The target was the HMA domain of the zinc/cadmium/lead-transporting P-type ATPase from Escherichia coli.

Target sequence, whose residues carry no prefix: TRYSWKVSGMDCAACARKVENAVRQLAGVNQVQVLFATEKLVVDADNDIRAQVESALQKAGYSLR

Starting antibody Fv, with heavy (H:) and light (L:) chains each numbered sequentially: VH: EVQLVQSGAEVKKPGASVKVSCKASGYTINDYIHHWVRQAPGQGLEWIGGIDAEYGQAYYRRKFQGRVTMTADTSTSTVYMELSSLRSEDTAVYYCAREDYDTDDFESYIAYWGQGTLVTVSS VL: DVQVTQSPSSLSASVGDRVTITCRSSQSVEDKNGDNYLSWYLHKPGKAPQLLIYDASKRASGVPDRFSGSGSGTDFTLTISSLQPEDFATYYCLQDMYTPYTFGQGTKVEIK

All structures and binding outcomes described here were computed, not measured.

## Trial 1: H:F106Y

H:Phe106 in CDR-H3 lay against Lys18, Asn21, Ala22 and Ala60 on the target's helices, with a backbone hydrogen bond to Asn21. Tyrosine was predicted to be tolerated but no better, so the starting design remained the incumbent.

The new ring kept the same partners, and its hydroxyl apparently added nothing useful. Elsewhere, L:Lys32 came to rest against Asp11, while L:Asn33 lost its hydrogen bond to the Gly61 backbone.

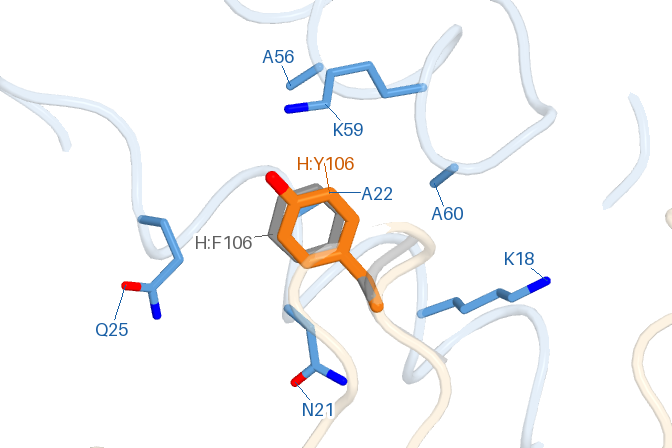
H:F106Y, with the old side chain in gray, the new one in orange, and target residues including Lys18, Asn21, Ala22 and Ala60 in blue. In every panel, a dashed line is a polar contact in that particular model; the description keeps to bonds found in a majority of the models.

## Trial 2: H:S108Y

H:Ser108, a small CDR-H3 residue that only grazed Arg17 and Asn21, was replaced with tyrosine. Computed binding went down sharply, and the substitution was discarded.

The variant could not be placed reliably on the target, leaving no contacts to interpret. One plausible reason is that there was too little room beside the target helix for an aromatic ring.

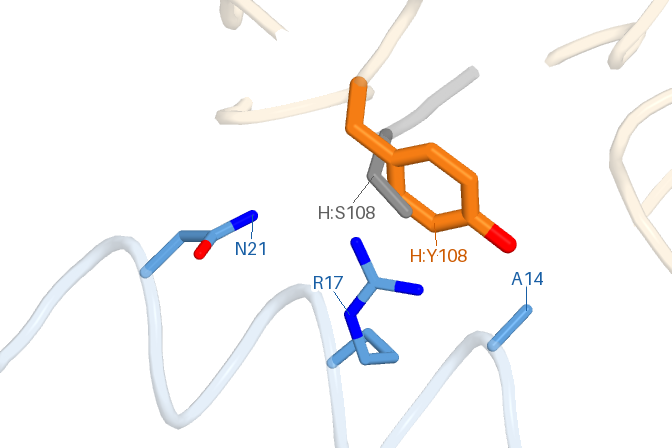
H:S108Y, shown with target Ala14, Arg17 and Asn21.

## Trial 3: L:Y37F

L:Tyr37 in CDR-L1 touched Ala14 and hydrogen-bonded to Lys18. Removing its hydroxyl left computed binding about level, and the incumbent stood.

Phenylalanine still touched Ala14 and now leaned against Lys18 without the hydrogen bond. H:Phe106 picked up Gln25, and L:Asn33 lost its bond to Gly61. The hydroxyl seemed dispensable, perhaps because L:Asp31 and L:Asp35 already supplied Lys18 with salt bridges.

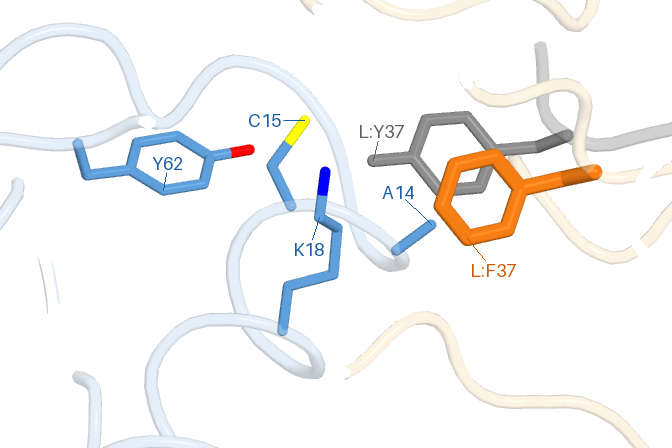
L:Y37F beside target Ala14, Cys15, Lys18 and Tyr62.

## Trial 4: H:Y55Q

H:Tyr55 in CDR-H2 rested on the strand residues Gln31 and Val32 and hydrogen-bonded to the Val32 backbone. Glutamine came out slightly ahead in the prediction, and H:Y55Q entered the incumbent.

H:Gln55 preserved the bond to Val32 and shifted its packing to Gln33. A flexible amide may suit an exposed strand backbone a little better than a rigid ring, though these contacts did not clearly explain the small gain.

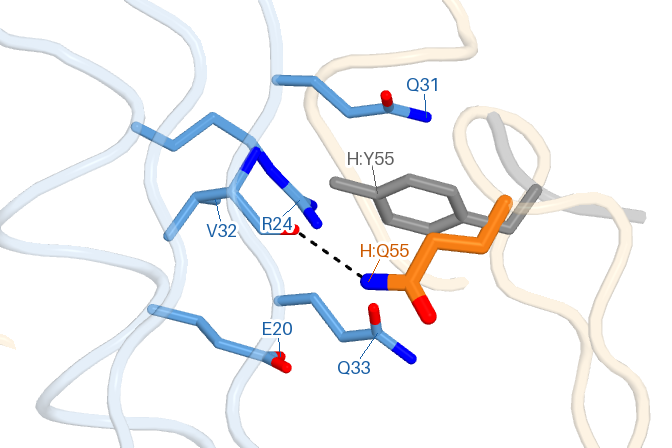
H:Y55Q with target Glu20, Arg24, Gln31, Val32 and Gln33.

## Trial 5: L:N33Q

L:Asn33 in CDR-L1 sat against Gly61 in a target loop and hydrogen-bonded to its backbone. Lengthening it to glutamine made no appreciable difference to the prediction, so asparagine stayed.

The longer amide held on to Gly61, reached Tyr62 and hydrogen-bonded to Lys18, while H:Gln55 gained a bond to Glu20. However, H:Asp52 lost its salt bridge to Arg24 and H:Phe106 left Ala60. The gains and losses may have cancelled.

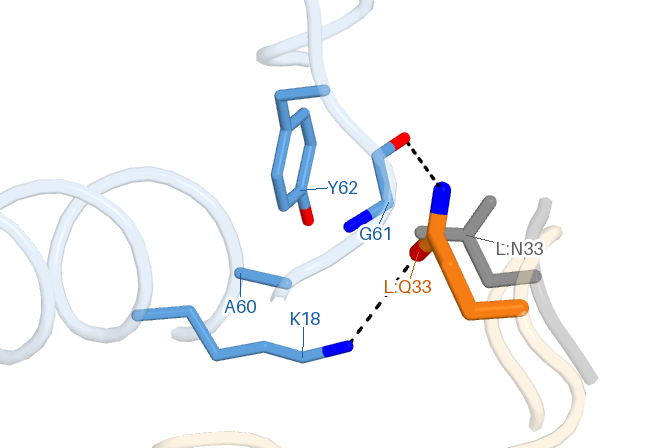
L:N33Q near target Lys18, Ala60, Gly61 and Tyr62.

## Trial 6: H:D52Q

H:Asp52 in CDR-H2 formed a salt bridge with Arg24 but also sat close to the negative charge of Glu20. With glutamine in its place, the modelled interface neither improved nor deteriorated, and the substitution was not kept.

H:Gln52 traded both charge interactions for a hydrogen bond to Glu20. New hydrogen bonds joined H:Asp31 to Arg24, H:Glu54 to Val32 and H:Gln57 to Gln33. Meanwhile, H:Gln55 lost its bond to Val32, and H:Phe106 lost its Lys18 contact and its bond to Asn21. These losses may have offset any relief from repulsion.

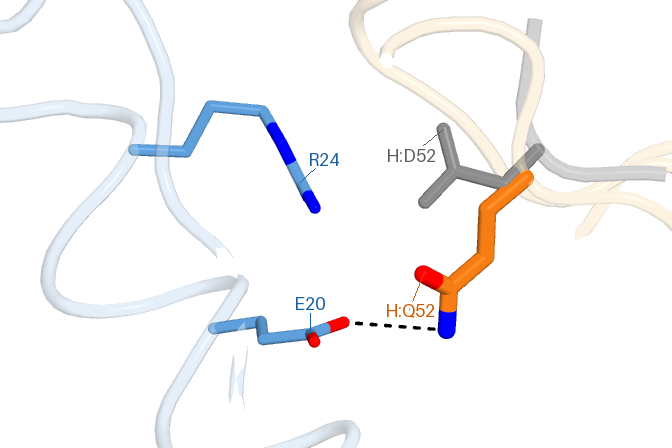
H:D52Q with target Glu20 and Arg24.

## Trial 7: H:E107W

Tryptophan replaced H:Glu107 in CDR-H3, which made only glancing contact with Lys18 in the incumbent. The substitution was predicted to be severely damaging and was dropped.

No trustworthy model of the complex emerged. The bulky indole might have disturbed the loop, or the negative charge near Lys18 might have mattered. As with H:Ser108, sparse contact did not mean that a large ring would be accepted.

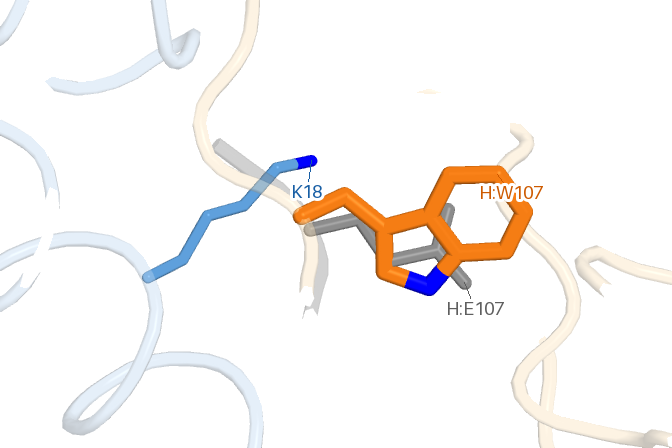
H:E107W and target Lys18.

## Trial 8: H:F106Y with H:Gln55 present

Tyrosine was tried again at H:Phe106, which now touched Lys18, Asn21, Ala22, Gln25, Lys59 and Ala60. Computed binding was essentially unchanged, and phenylalanine remained.

Tyrosine kept the backbone bond to Asn21 and all the packing except that with Gln25. H:Gln55 bonded to Glu20, the H:Thr103 backbone bonded to Lys59, and L:Asp35 settled against Lys18, all without net benefit. This helical surface appeared to accept either ring.

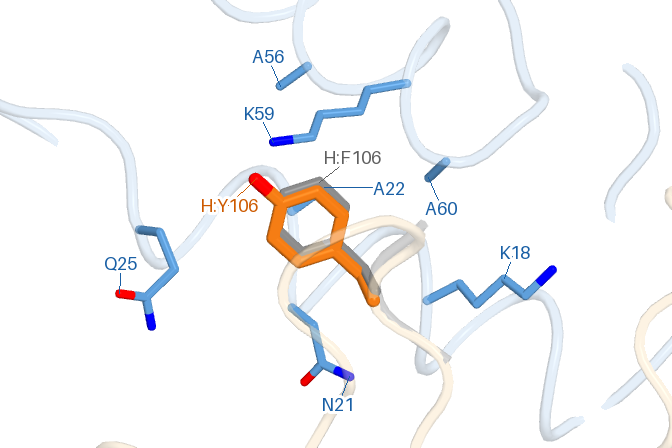
H:F106Y among target Lys18, Asn21, Ala22, Gln25, Lys59 and Ala60.

## Trial 9: H:D52S

H:Asp52, still paired with Arg24 and close to Glu20, was changed to serine. The modelled interface improved, and H:D52S joined H:Y55Q in the incumbent.

Serine made no persistent target contact, but its neighbours gained some. H:Glu54 hydrogen-bonded through its own backbone to Gln31 and also bonded to the Val32 backbone, while H:Gln55 bonded to Glu20. H:Phe106 lost contact with Lys59. Removing the charge was unlikely to be the whole explanation, since glutamine had done that too. Serine's small size probably let the loop settle against the strand as the repulsion disappeared.

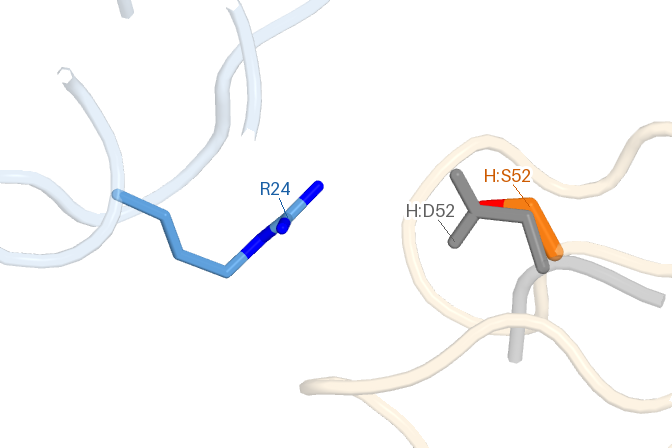
H:D52S, shown with target Arg24.

## Trial 10: H:E99W

H:Glu99 in CDR-H3 lay against Arg17 and formed a salt bridge with it. Tryptophan came out behind in the prediction and was not carried forward.

The indole still touched Arg17 but could not pair with its charge. H:Ile33 lost contact with Arg17, H:Phe106 left Lys18, and H:Tyr101 lost its bond to Gln25. New contacts, including a salt bridge from H:Glu107 to Lys18, evidently did not compensate, suggesting that Arg17 was better served by an acidic partner.

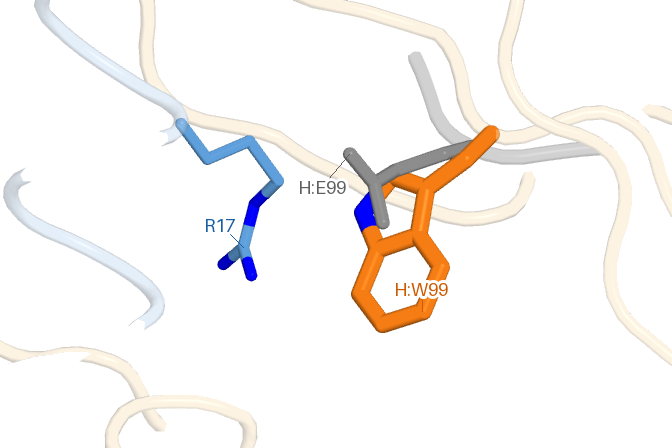
H:E99W beside target Arg17.

## Trial 11: H:E99Y

The same salt-bridge partner of Arg17, H:Glu99, was next exchanged for tyrosine. Computed binding went down steeply, so glutamate was retained.

The predicted complex was too uncertain to yield contacts. Both aromatic substitutions removed the charge and added bulk, and either effect could have hurt. Why tyrosine fared worse than tryptophan remained unexplained.

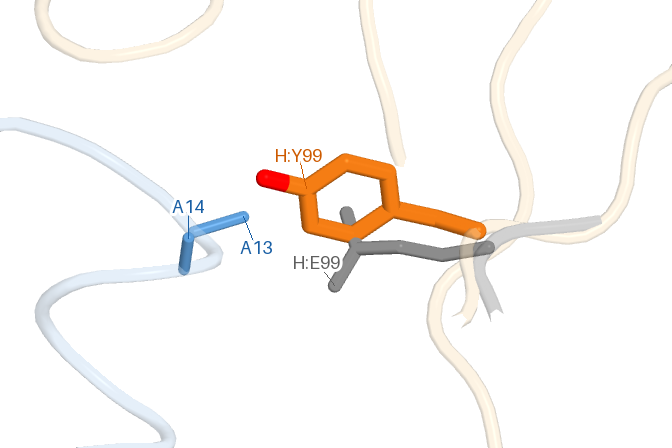
H:E99Y, with the old binder overlaid on the new pose and target Ala13 and Ala14 drawn.

## Trial 12: H:Y101L

H:Tyr101 in CDR-H3 rested on Asn21 and Gln25 and hydrogen-bonded to the latter. With leucine there, the modelled interface deteriorated slightly, and the incumbent was kept.

Leucine preserved the packing but had no polar group for Gln25. The salt bridge from H:Glu99 to Arg17 and the bond from H:Gln57 to Gln33 also disappeared, although gains included a bond from H:Ser108 to Arg17. The small penalty could have arisen locally or from these wider shifts.

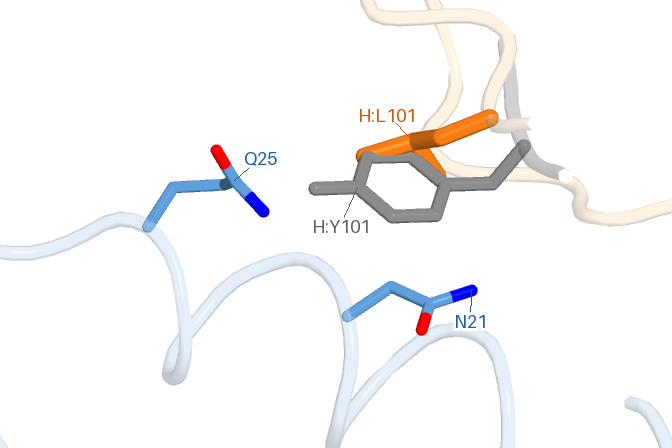
H:Y101L with target Asn21 and Gln25.

## Trial 13: H:Q55R

H:Gln55 hydrogen-bonded to Glu20 and the Val32 backbone and touched Gln33. Arginine was predicted to be tolerated without advantage, leaving glutamine in place.

H:Arg55 kept the strand contacts, added Gln31 and formed a salt bridge with Glu20, but it also brought positive charge close to Arg24. With Glu20 and Arg24 a helical turn apart, attraction to one was probably offset by repulsion from the other. Among other shifts, H:Ile33 left Arg17 and H:Tyr101 left Gln25.

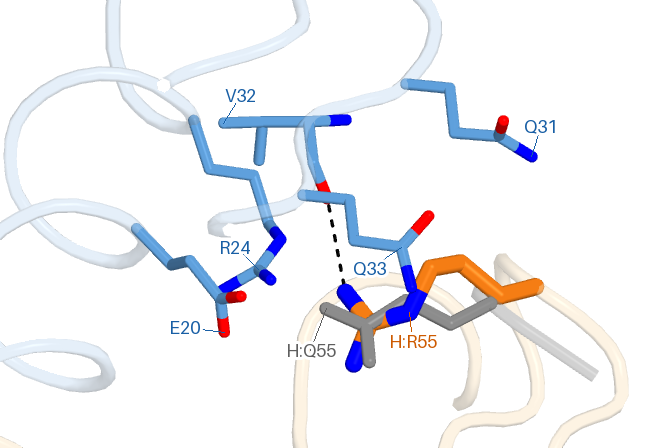
H:Q55R near target Glu20, Arg24, Gln31, Val32 and Gln33.

## Trial 14: H:I33H

H:Ile33 in CDR-H1, whose nonpolar side chain touched only Arg17, was replaced with histidine. The substitution was predicted to be advantageous and became part of the incumbent.

H:His33 lay against both Arg17 and Glu20 and hydrogen-bonded to each. An imidazole can donate and accept hydrogen bonds, which likely suited this oppositely charged pair. H:Tyr59 also bonded to Arg17, and the H:Asp31 backbone to Arg24. These gains apparently outweighed the approach of H:Glu54 to Glu20 and the lost bond from H:Gln57 to Gln33.

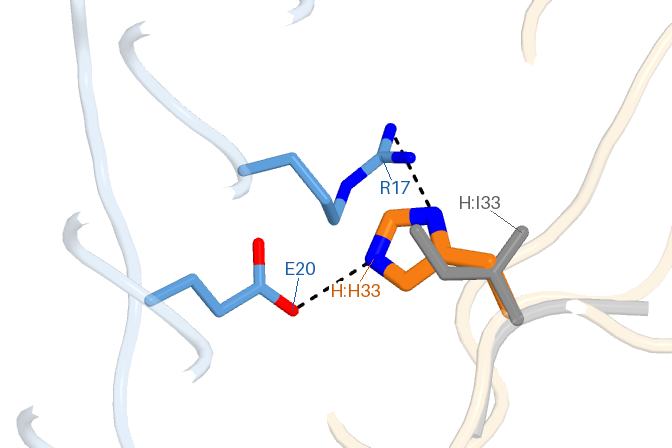
H:I33H beside target Arg17 and Glu20.

## The resulting design

The best design carried H:I33H, H:D52S and H:Y55Q. It came out far ahead of the start in the prediction, with moderate confidence in its modelled interface.

Final sequence: VH: EVQLVQSGAEVKKPGASVKVSCKASGYTINDYHHHWVRQAPGQGLEWIGGISAEQGQAYYRRKFQGRVTMTADTSTSTVYMELSSLRSEDTAVYYCAREDYDTDDFESYIAYWGQGTLVTVSS VL: DVQVTQSPSSLSASVGDRVTITCRSSQSVEDKNGDNYLSWYLHKPGKAPQLLIYDASKRASGVPDRFSGSGSGTDFTLTISSLQPEDFATYYCLQDMYTPYTFGQGTKVEIK

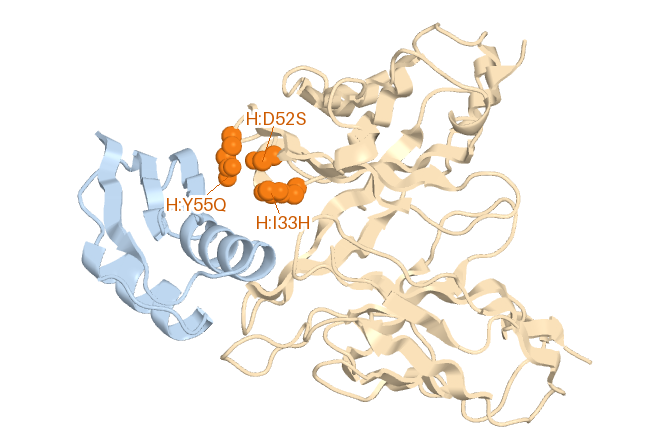
The whole final complex, with the target in pale blue, the binder in pale orange and the substituted side chains as orange spheres.

## What the predictions favored

The predictions favored polar partners for the target's charged helix: histidine at H:33 for Arg17 and Glu20, and an acid at H:99 for Arg17. In CDR-H2 they favored a small neutral residue at H:52 and a hydrogen-bond donor at H:55 for the Val32 backbone, with glutamine slightly ahead of tyrosine and level with arginine. Phenylalanine and tyrosine served about equally at H:106 and L:37, while tyrosine had a slight edge over leucine at H:101.

Other contacts supported the model but were never varied. L:Asp31 and L:Asp35 paired with Lys18, H:Glu54 paired with Arg24, and L:Met97 and L:Tyr98 covered Cys12, with L:Met97 also forming backbone hydrogen bonds to Ala13 and Ala14.

The predictions argued against large aromatic residues at H:99, H:107 and H:108. They also gave no reason to place a charge at H:52 or H:55, where a salt bridge to either Glu20 or Arg24 came with a like charge close to the other.